The target is a bacterial Pleckstrin homology domain-containing protein from Archaea, possibly just one domain of it.

Target sequence: MDMGFFSKNDIRMEEDAFIFKSKYFSYEIPYTDIKDVKLRDDIDLGRMITGTSGALSHYGNFKNDDYGSYDVIFHVTAKLLIVLEFGEEKHVVFNMGNVESTKDFYKKLKGKARLL

Starting antibody Fv, with heavy (HC) and light (LC) chains each numbered sequentially: VH: EVQLQESGPSLVKPSQTLSLTCSVTGDSVTINSLSWIRKFPGNKLEYMGYINRGGTTYYHPSLKSRISITRDTSKNQYYLQLNSVTTEDTATYYCASEKFEVWGAGTTVTVSS VL: DIVLTQSPATLSVTPGDSVSLSCRASQSVIYDLHWYQQKSHESPRLLIKYADDLLSGIPSRFSGSGSGTDFTLSINSVETEDFGMYFCQQTRSKPVTFGGGTKLEIK

Predicted complex (target, then binder):
């Protein structure tokens, strides 16, 4: 009856850092390293370099004109996305599977990063 | 709990420098950045800029050549300087916390000969 | 700069009436739109953040809605303490900008 243990994407806020992990990348980003957090309601993800692209989700390493090389955890079930900029012009793009949880995560993340 | 209070002259002559102080009392260690906003006659609000805890500043592009925002962390005070003022700088000036949830009472500055 | 256009400029009502105040953005701010009240001789008071999040301590007769470019502040059954100026503010793009305001006044 044990369905086994699946490798899962991990998006969460710890006390001092934002955790952003998949089987293709692993980030622990201190809130003090976050330069900007923005909402978008669409994005051209561009070309997948390495990752998984299914009917309901895309995650992995992507390249587009907006962000160059960047990392993604995107659920197609929500039209709302968070773009996080950190370090020296690095980006990650993600959502939480629905609009309301994505909006709630965005607000909390901006608060933790102490951004305007 | 944090409280903000603006202070400075109520009258400044054209071409002079407007200097204002925002004093922070209460639980001031929770302030990450401090913003300055002004309200013109006719109820128009203008965001002027901020300074964050690390000393990084942002200024409204239209004010960038004339504005300076600074702080003294030992006094829990923040400062606004606006150089070369004209009558169009007549306004009520406010300081506010980074989330705009706490505002000072405001101080009205008239620029007049 | 993102321009926020508020309408009407003045709204005259009797206590007990329900009202809606409009804020339109010159380009999408998605949910980064906030509402303030300012009464005579007072500083601005944040009422609603992120289009529809009512701040703690604000009466439940206030509500916000909208996304993108069109936003509404609603007051259900206006009370005498509600008269004053109402401003919207966007924080999506620098510079941060405010709307021109709506004056809510007693009829």
């Amino acid at each position: 009856m044990d369905m086994g243990f699946f490798s899962k994407n991990d998006i969460r806020m710890e006390e001092d850092a934002f955790i952003f992990k998949s089987k293709y990348f692993s980030y622990e980003i201190p809130y003090t390293d976050i330069k900007d957090v923005k909402l978008r309601d669409d994005i051209d993800l561009g070309r997948m370099i390495t990752g998984t692209s299914g009917a309901l989700s895309h995650y992995g390493n992507f390249k587009n004109d907006d962000y160059g090389s960047y990392d993604v955890i995107f659920h197609v079930t929500a039209k709302l996305l968070i773009v996080l900029e950190f370090g020296e012009e690095k980006h990650v793009v993600f959502n939480m599977g629905n609009v309301e949880s994505t909006k709630d995560f965005y607000k909390k993340l901006k608060g933790k990063a102490r951004l305007l | 709990e944090v409280q903000l209070q603006e202070s400075g002259p109520s009258l400044v002559k054209p071409s002079q420098t407007l200097s204002l102080t925002c004093s922070v009392t209460g639980d001031s260690v929770t302030i990450n950045s401090l913003s300055w906003i002004r309200k013109f006659p006719g109820n128009k609000l203008e965001y002027m800029g901020y300074i964050n805890r690390g000393g990084t500043t942002y200024y409204h592009p239209s004010l960038k050549s004339r504005i300076s925002i600074t702080r003294d962390t030992s006094k829990n005070q923040y400062y606004l300087q606006l150089n070369s003022v004209t009558t169009e700088d007549t306004a009520t000036y406010y300081c506010a916390s980074e989330k705009f949830e706490v505002w000072g009472a405001g101080t009205t500055v008239t620029v007049s000969s | 700069d993102i321009v926020l256009t508020q309408s009407p400029a003045t709204l005259s009502v009797t206590p007990g009436d329900s009202v809606s105040l409009s804020c339109r953005a010159s380009q999408s701010v998605i949910y980064d739109l906030h509402w303030y009240q300012q009464k005579s001789h007072e500083s601005p008071r944040l009422l609603i953040k992120y289009a529809d999040d009512l701040l703690s301590g604000i009466p439940s007769r206030f509500s916000g809605s909208g996304s993108g470019t069109d936003f509404t502040l609603s007051i259900n059954s206006v009370e005498t303490e509600d008269f004053g100026m109402y401003f919207c503010q966007q924080t999506r793009s620098k510079p941060v900008t405010f709307g021109g305001g709506t004056k809510l006044e007693i009829k």

However plausible they look, the structures and binding effects here are computed, not measured.

The first step, HC p.Lys99Gln in CDR-H3, has a favorable predicted effect on binding. The lysine only grazes the target's Gly111, whereas glutamine hydrogen-bonds to the backbone of Lys110 and Leu115, and HC Glu98 now packs against the target's Arg114. A neutral amide probably suits this positively charged stretch better than another cation. The variant becomes the parent sequence.

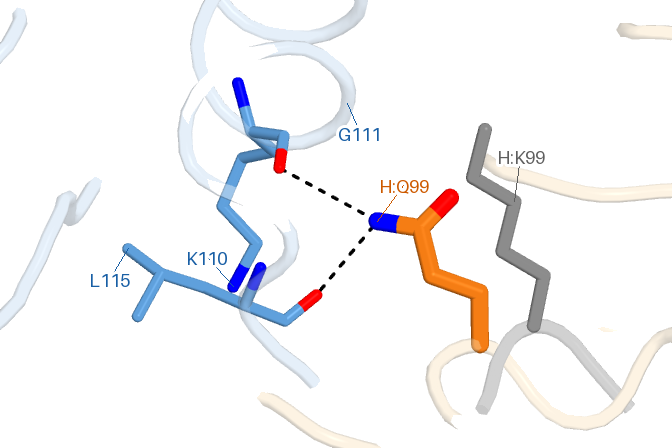
HC p.Lys99Gln beside the target's Lys110, Gly111 and Leu115, with the old side chain gray, the new one orange and target residues blue. In every panel, a dashed line is a polar contact in that particular model; the discussion ignores those that don't recur across predictions.

With HC p.Ser35Tyr and LC p.Ile30His, both in CDR1 loops, the binder is predicted to bind worse. HC position 35 loses its faint touch on the target's Leu116. The histidine keeps isoleucine's packing on Leu39 and hydrogen-bonds to Asp41, but gives up Arg40. LC Tyr31 also loses the target's Leu80, although LC Thr91 gains Leu116. The parent sequence stays.

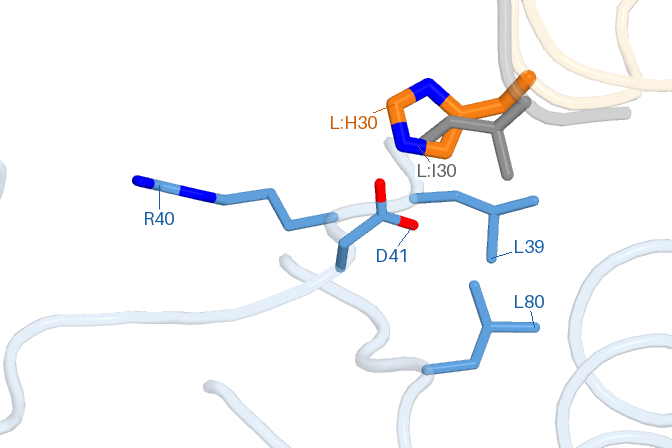
LC p.Ile30His with the target's Leu39, Arg40, Asp41 and Leu80.

In the variant combining HC p.Tyr50Lys, LC p.Tyr31His and LC p.Tyr50Asn, modelled recognition is far poorer, and no reliable pose emerges. In the parent sequence, HC Tyr50 packs on the target's Leu116, LC Tyr31 on Leu39, Leu80 and Lys103, and LC Tyr50 on Tyr106 and Lys107. Losing three broad rings plausibly strips away too much packing surface.

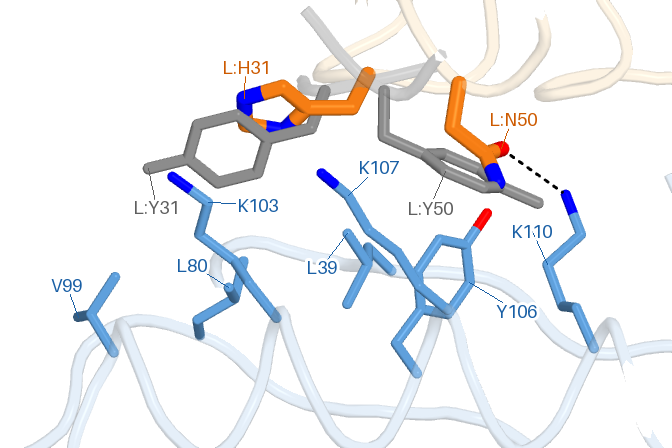
LC p.Tyr31His and p.Tyr50Asn near the target's Leu39, Leu80, Lys103, Tyr106 and Lys107.

The computed effect of LC p.Ile30Met with LC p.Arg92Trp is strongly unfavorable. Methionine covers the target's Leu39, Arg40 and Asp41. In CDR-L3, tryptophan trades arginine's hydrogen bond to the Leu39 backbone for packing on Lys38 and Leu39 and a main-chain bond to Lys38. Two salt bridges also appear elsewhere, so the contacts do not explain the drop.

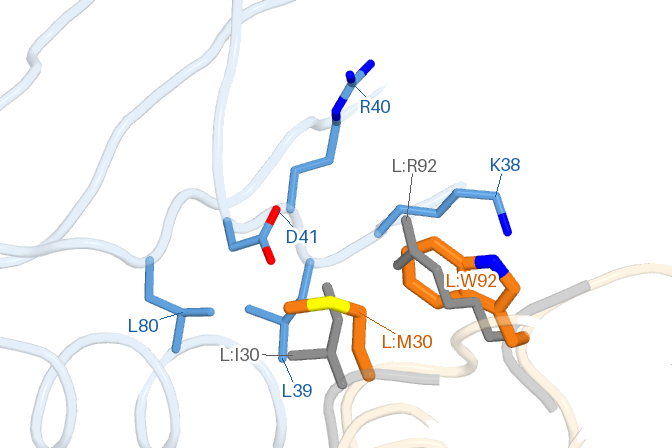
LC p.Ile30Met and p.Arg92Trp along the target's Lys38 to Asp41.

As for LC p.Tyr31Phe, p.Tyr50Asn and p.Asp53Leu, the binder is expected to bind far worse, with no dependable pose. Position 31 keeps a ring, but CDR-L2 loses both the tyrosine lying against the target's Tyr106 and the aspartate paired with Lys107. Either loss could matter, as could the missing hydroxyl at 31.

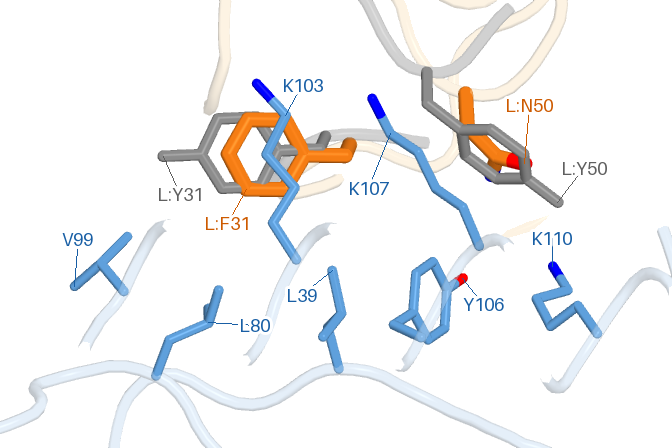
LC p.Tyr31Phe and p.Tyr50Asn near the target's Leu39, Leu80, Lys103, Tyr106 and Lys107.

For HC p.Asn32Gly with HC p.Arg53Asn, predicted recognition is poorer. Asn32, in CDR-H1, packs on the target's Arg114 and hydrogen-bonds to its backbone, while glycine hardly reaches it. Replacing Arg53 in CDR-H2 removes a positive charge close to Arg114, but any relief seems insufficient to offset the pair's costs.

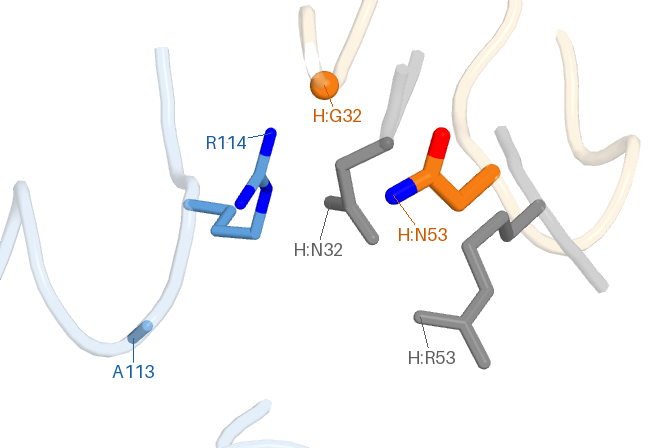
HC p.Asn32Gly and p.Arg53Asn beside the target's Ala113 and Arg114.

HC p.Ile31Leu with HC p.Gln99Tyr is unfavorable for predicted binding. Position 31 loses its marginal contact with the target's Arg114. Tyrosine still hydrogen-bonds to the Lys110 backbone but takes Gly111 as its other partner in place of Leu115. Glutamine's flexible amide may fit these backbone groups better, though the leucine could share the blame.

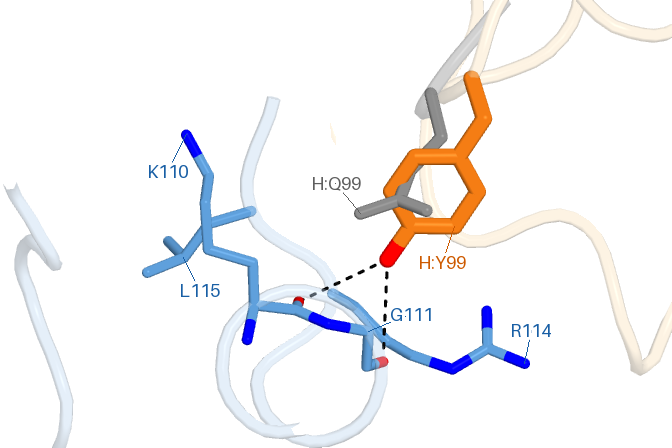
HC p.Gln99Tyr with the target's Lys110, Gly111, Arg114 and Leu115.

Given LC p.Asp32His and LC p.Arg92Thr, the binder ends up binding far worse in the model and has no well-defined pose. Asp32 normally packs against the target's Tyr106 and hydrogen-bonds to it, while Arg92 bonds to the Leu39 backbone. Histidine lacks the carboxylate and threonine the reach, so both anchors may be gone.

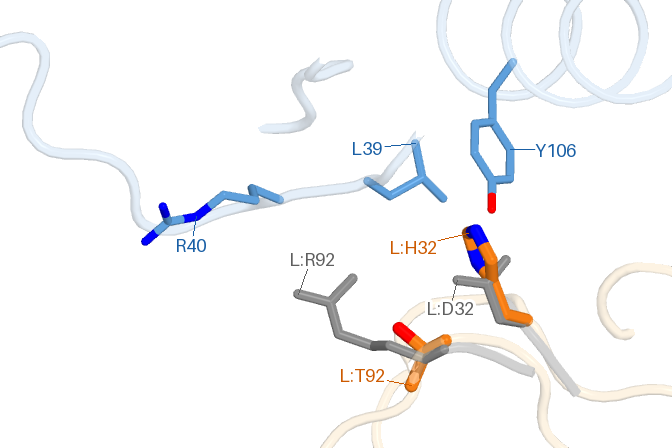
LC p.Asp32His and p.Arg92Thr, overlaid on the parent sequence's pose, with the target's Leu39, Arg40 and Tyr106.

In the HC p.Ser33Leu and p.Gly54Arg variant, computed recognition is better. Neither original residue holds a lasting contact. Leucine now packs on the target's Leu116, and arginine reaches from CDR-H2 to form a salt bridge with Asp33 and a hydrogen bond to the Thr32 backbone. HC Arg53 also no longer sits close to the target's Arg114. Both substitutions match their neighbors' chemistry, and they enter the parent sequence together.

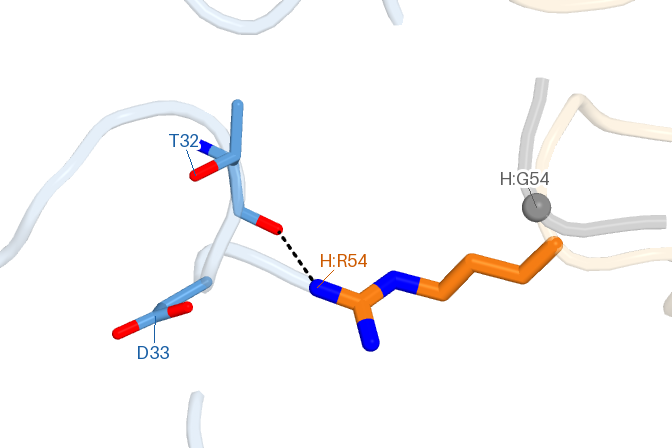
HC p.Gly54Arg with the target's Thr32 and Asp33.

The predicted effect of HC p.Asn32Ala, HC p.Tyr50Ser and LC p.Tyr50Pro is strongly unfavorable, leaving no trustworthy pose. These remove the side chains that meet the target's Arg114, Leu116, and Tyr106 and Lys107, respectively. Proline may also distort CDR-L2.

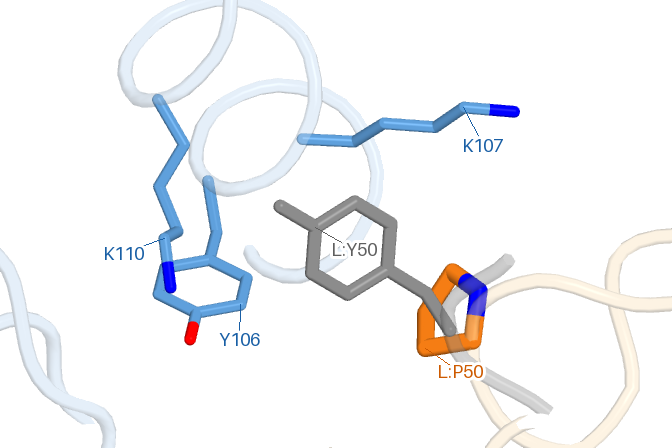
LC p.Tyr50Pro near the target's Tyr106, Lys107 and Lys110.

With HC p.Asn32Gln, p.Arg53Lys and p.Phe100Leu, the binder is expected to bind worse. Glutamine packs on the target's Arg114 without asparagine's hydrogen bond, and lysine drops arginine's contact with Thr32. Leucine still meets Leu116, as LC Thr91 now does, but HC Leu33 and Tyr50 lose it, and HC Thr30 loses its bond to Arg114. Even conservative changes appear able to unsettle their neighbors.

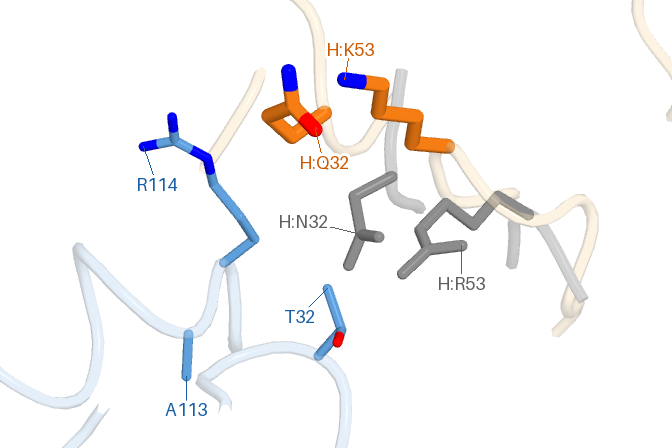
HC p.Asn32Gln and p.Arg53Lys near the target's Thr32, Ala113 and Arg114.

Modelled recognition is far poorer for HC p.Thr30Ser, HC p.Leu33Lys and LC p.Asp53Glu. Serine preserves the main-chain bond to the target's Arg114, and glutamate keeps the Lys107 salt bridge, though not the packing. Lysine leaves Leu116 and merely brushes Leu115, and HC Tyr50 loses Leu116 too. A charge in this hydrophobic cluster is a likely, but unisolated, cause.

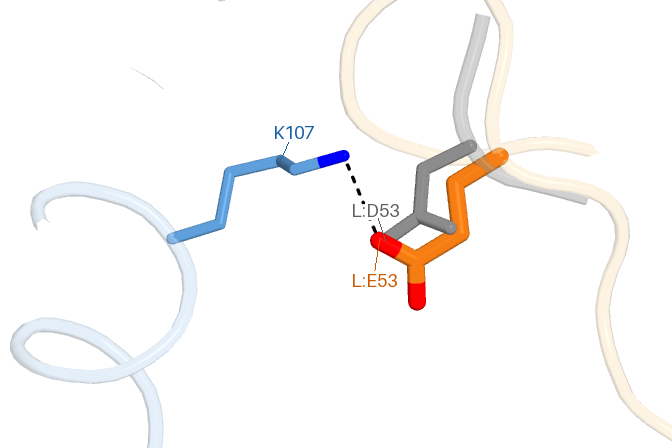
LC p.Asp53Glu with the target's Lys107.

On its own, LC p.Ile30Glu has a strongly unfavorable computed effect, and the complex has no convincing pose. Isoleucine lies across the target's Leu39, Arg40 and Asp41. A carboxylate there is probably costly to bury and may be repelled by Asp41.

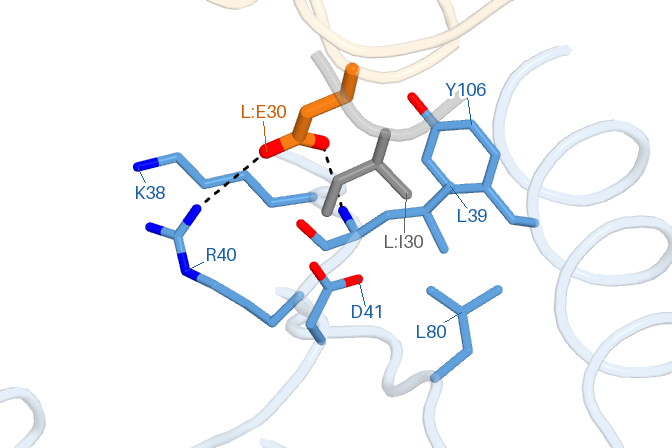
LC p.Ile30Glu near the target's Lys38 to Asp41, Leu80 and Tyr106.

As for HC p.Glu98Val with HC p.Gln99Lys, the binder is predicted to bind far worse. Valine forfeits glutamate's packing and salt bridge with the target's Arg114, and the restored lysine again only skims Gly111. Hydrogen bonds from HC Thr30, Asn32 and Arg54 vanish as well. Making CDR-H3 more positive seems a poor match for this basic surface.

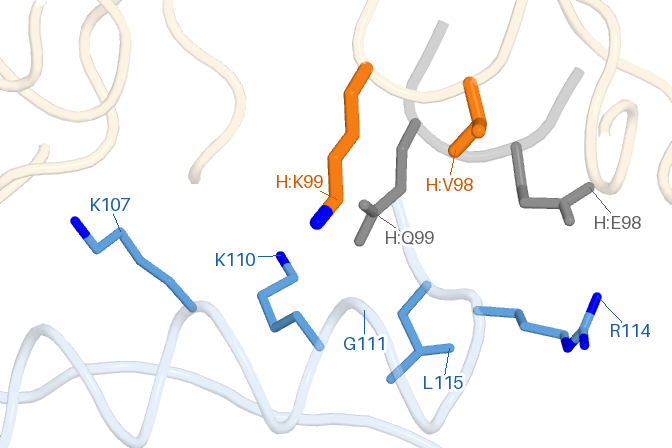
HC p.Glu98Val and p.Gln99Lys near the target's Lys110, Gly111, Arg114 and Leu115.

In the variant carrying HC p.Thr30Ser, p.Ile31Thr and p.Asn32Met, predicted recognition is better. Positions 30 and 32 give up their hydrogen bonds to the target's Arg114, and methionine makes only slight contact. In exchange, Thr31 hydrogen-bonds to Arg114 and HC Asp27 gains a salt bridge with it. Asn32 is therefore replaceable, perhaps because CDR-H1 finds another grip on the same arginine. All three join the parent sequence.

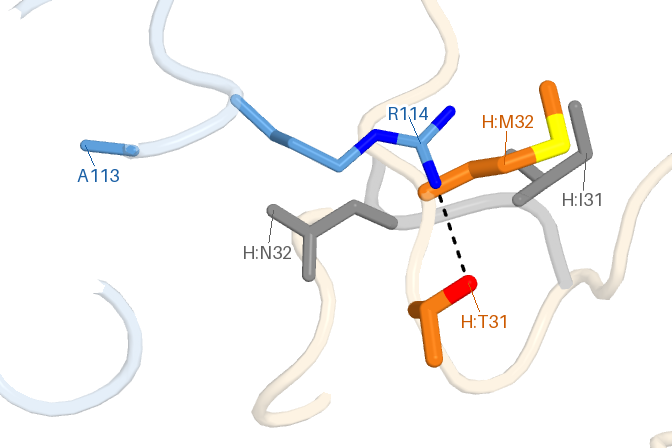
HC p.Ile31Thr and p.Asn32Met beside the target's Ala113 and Arg114.

Together, HC p.Thr31Ala, LC p.Ile30Phe and LC p.Tyr50Pro are strongly unfavorable for modelled binding, and no reliable pose is found. Alanine cannot make threonine's bond to the target's Arg114, phenylalanine may be too bulky against Leu39 to Asp41, and proline again removes the ring on Tyr106 and Lys107.

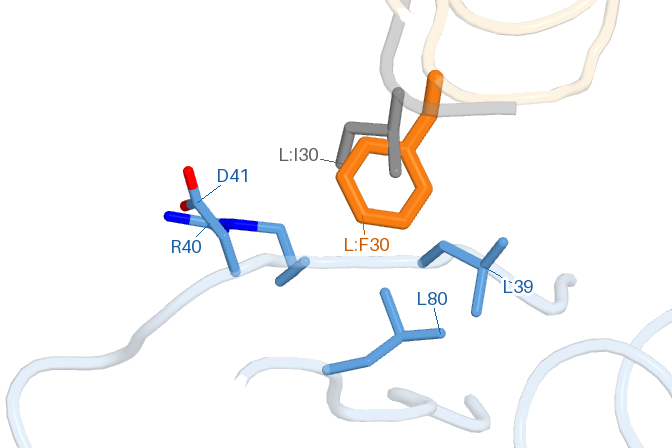
LC p.Ile30Phe with the target's Leu39, Arg40, Asp41 and Leu80.

With HC p.Gln99Lys, LC p.Asp52Ser and LC p.Asp53Gly, the binder is expected to bind far worse, again without a settled pose. The substitutions remove the amide bonded to the target's Leu115 backbone and the acids paired with Lys103 and Lys107. Adding a cation while deleting two anions plausibly works against this lysine-rich helix.

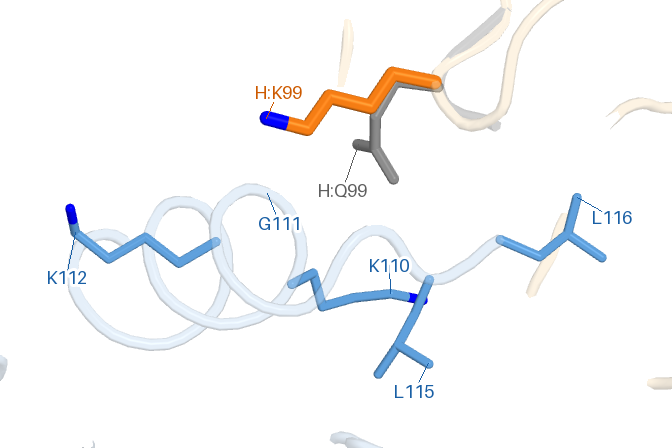
HC p.Gln99Lys, overlaid on the parent sequence's pose, near the target's Lys110, Gly111, Lys112, Leu115 and Leu116.

The best design overall carries HC p.Thr30Ser, p.Ile31Thr, p.Asn32Met, p.Ser33Leu, p.Gly54Arg and p.Lys99Gln, with the LC unchanged. It is predicted to bind far better than the starting antibody, through a confidently modelled interface.

Its sequence is: VH: EVQLQESGPSLVKPSQTLSLTCSVTGDSVSTMLLSWIRKFPGNKLEYMGYINRRGTTYYHPSLKSRISITRDTSKNQYYLQLNSVTTEDTATYYCASEQFEVWGAGTTVTVSS VL: DIVLTQSPATLSVTPGDSVSLSCRASQSVIYDLHWYQQKSHESPRLLIKYADDLLSGIPSRFSGSGSGTDFTLSINSVETEDFGMYFCQQTRSKPVTFGGGTKLEIK

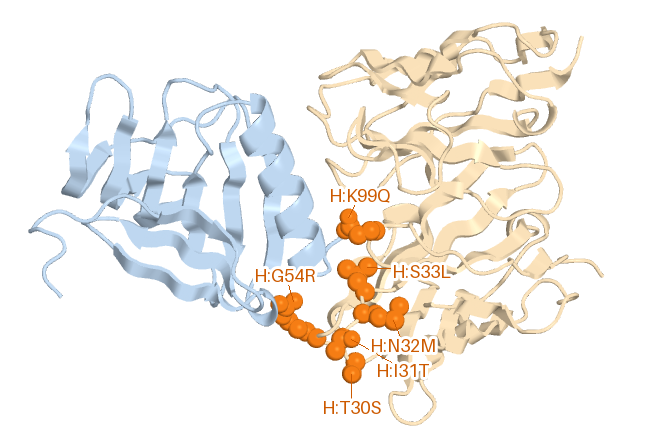
The whole final complex, with the target pale blue, the binder pale orange and the side chains that differ from the start as orange spheres.

The predictions favor a heavy chain that encloses the target's C-terminal residues. The target's Arg114 suits acids and a small polar partner (HC Asp27, Glu98 and Thr31), and Leu116 suits hydrophobic or aromatic side chains (HC Leu33, Tyr47, Tyr50 and Phe100). A neutral amide at HC 99 reaches the Leu115 backbone, and arginine at HC 54 reaches the backbone around the target's Asp33.

On the light chain, they favor keeping Ile30 and Tyr31 against the target's Leu39 patch, Arg92 at its backbone, Asp32 and Tyr50 against Tyr106, and Asp52 and Asp53 opposite Lys103 and Lys107. Every step that alters this chain fares worse, although most combine substitutions and cannot convict any single one. The clearest things to avoid are glutamate at LC 30 and lysine at HC 99. More tentatively, the predictions also disfavor charge beside the target's Leu116, loss of the interface tyrosines, and removal of the acids facing the target's basic residues.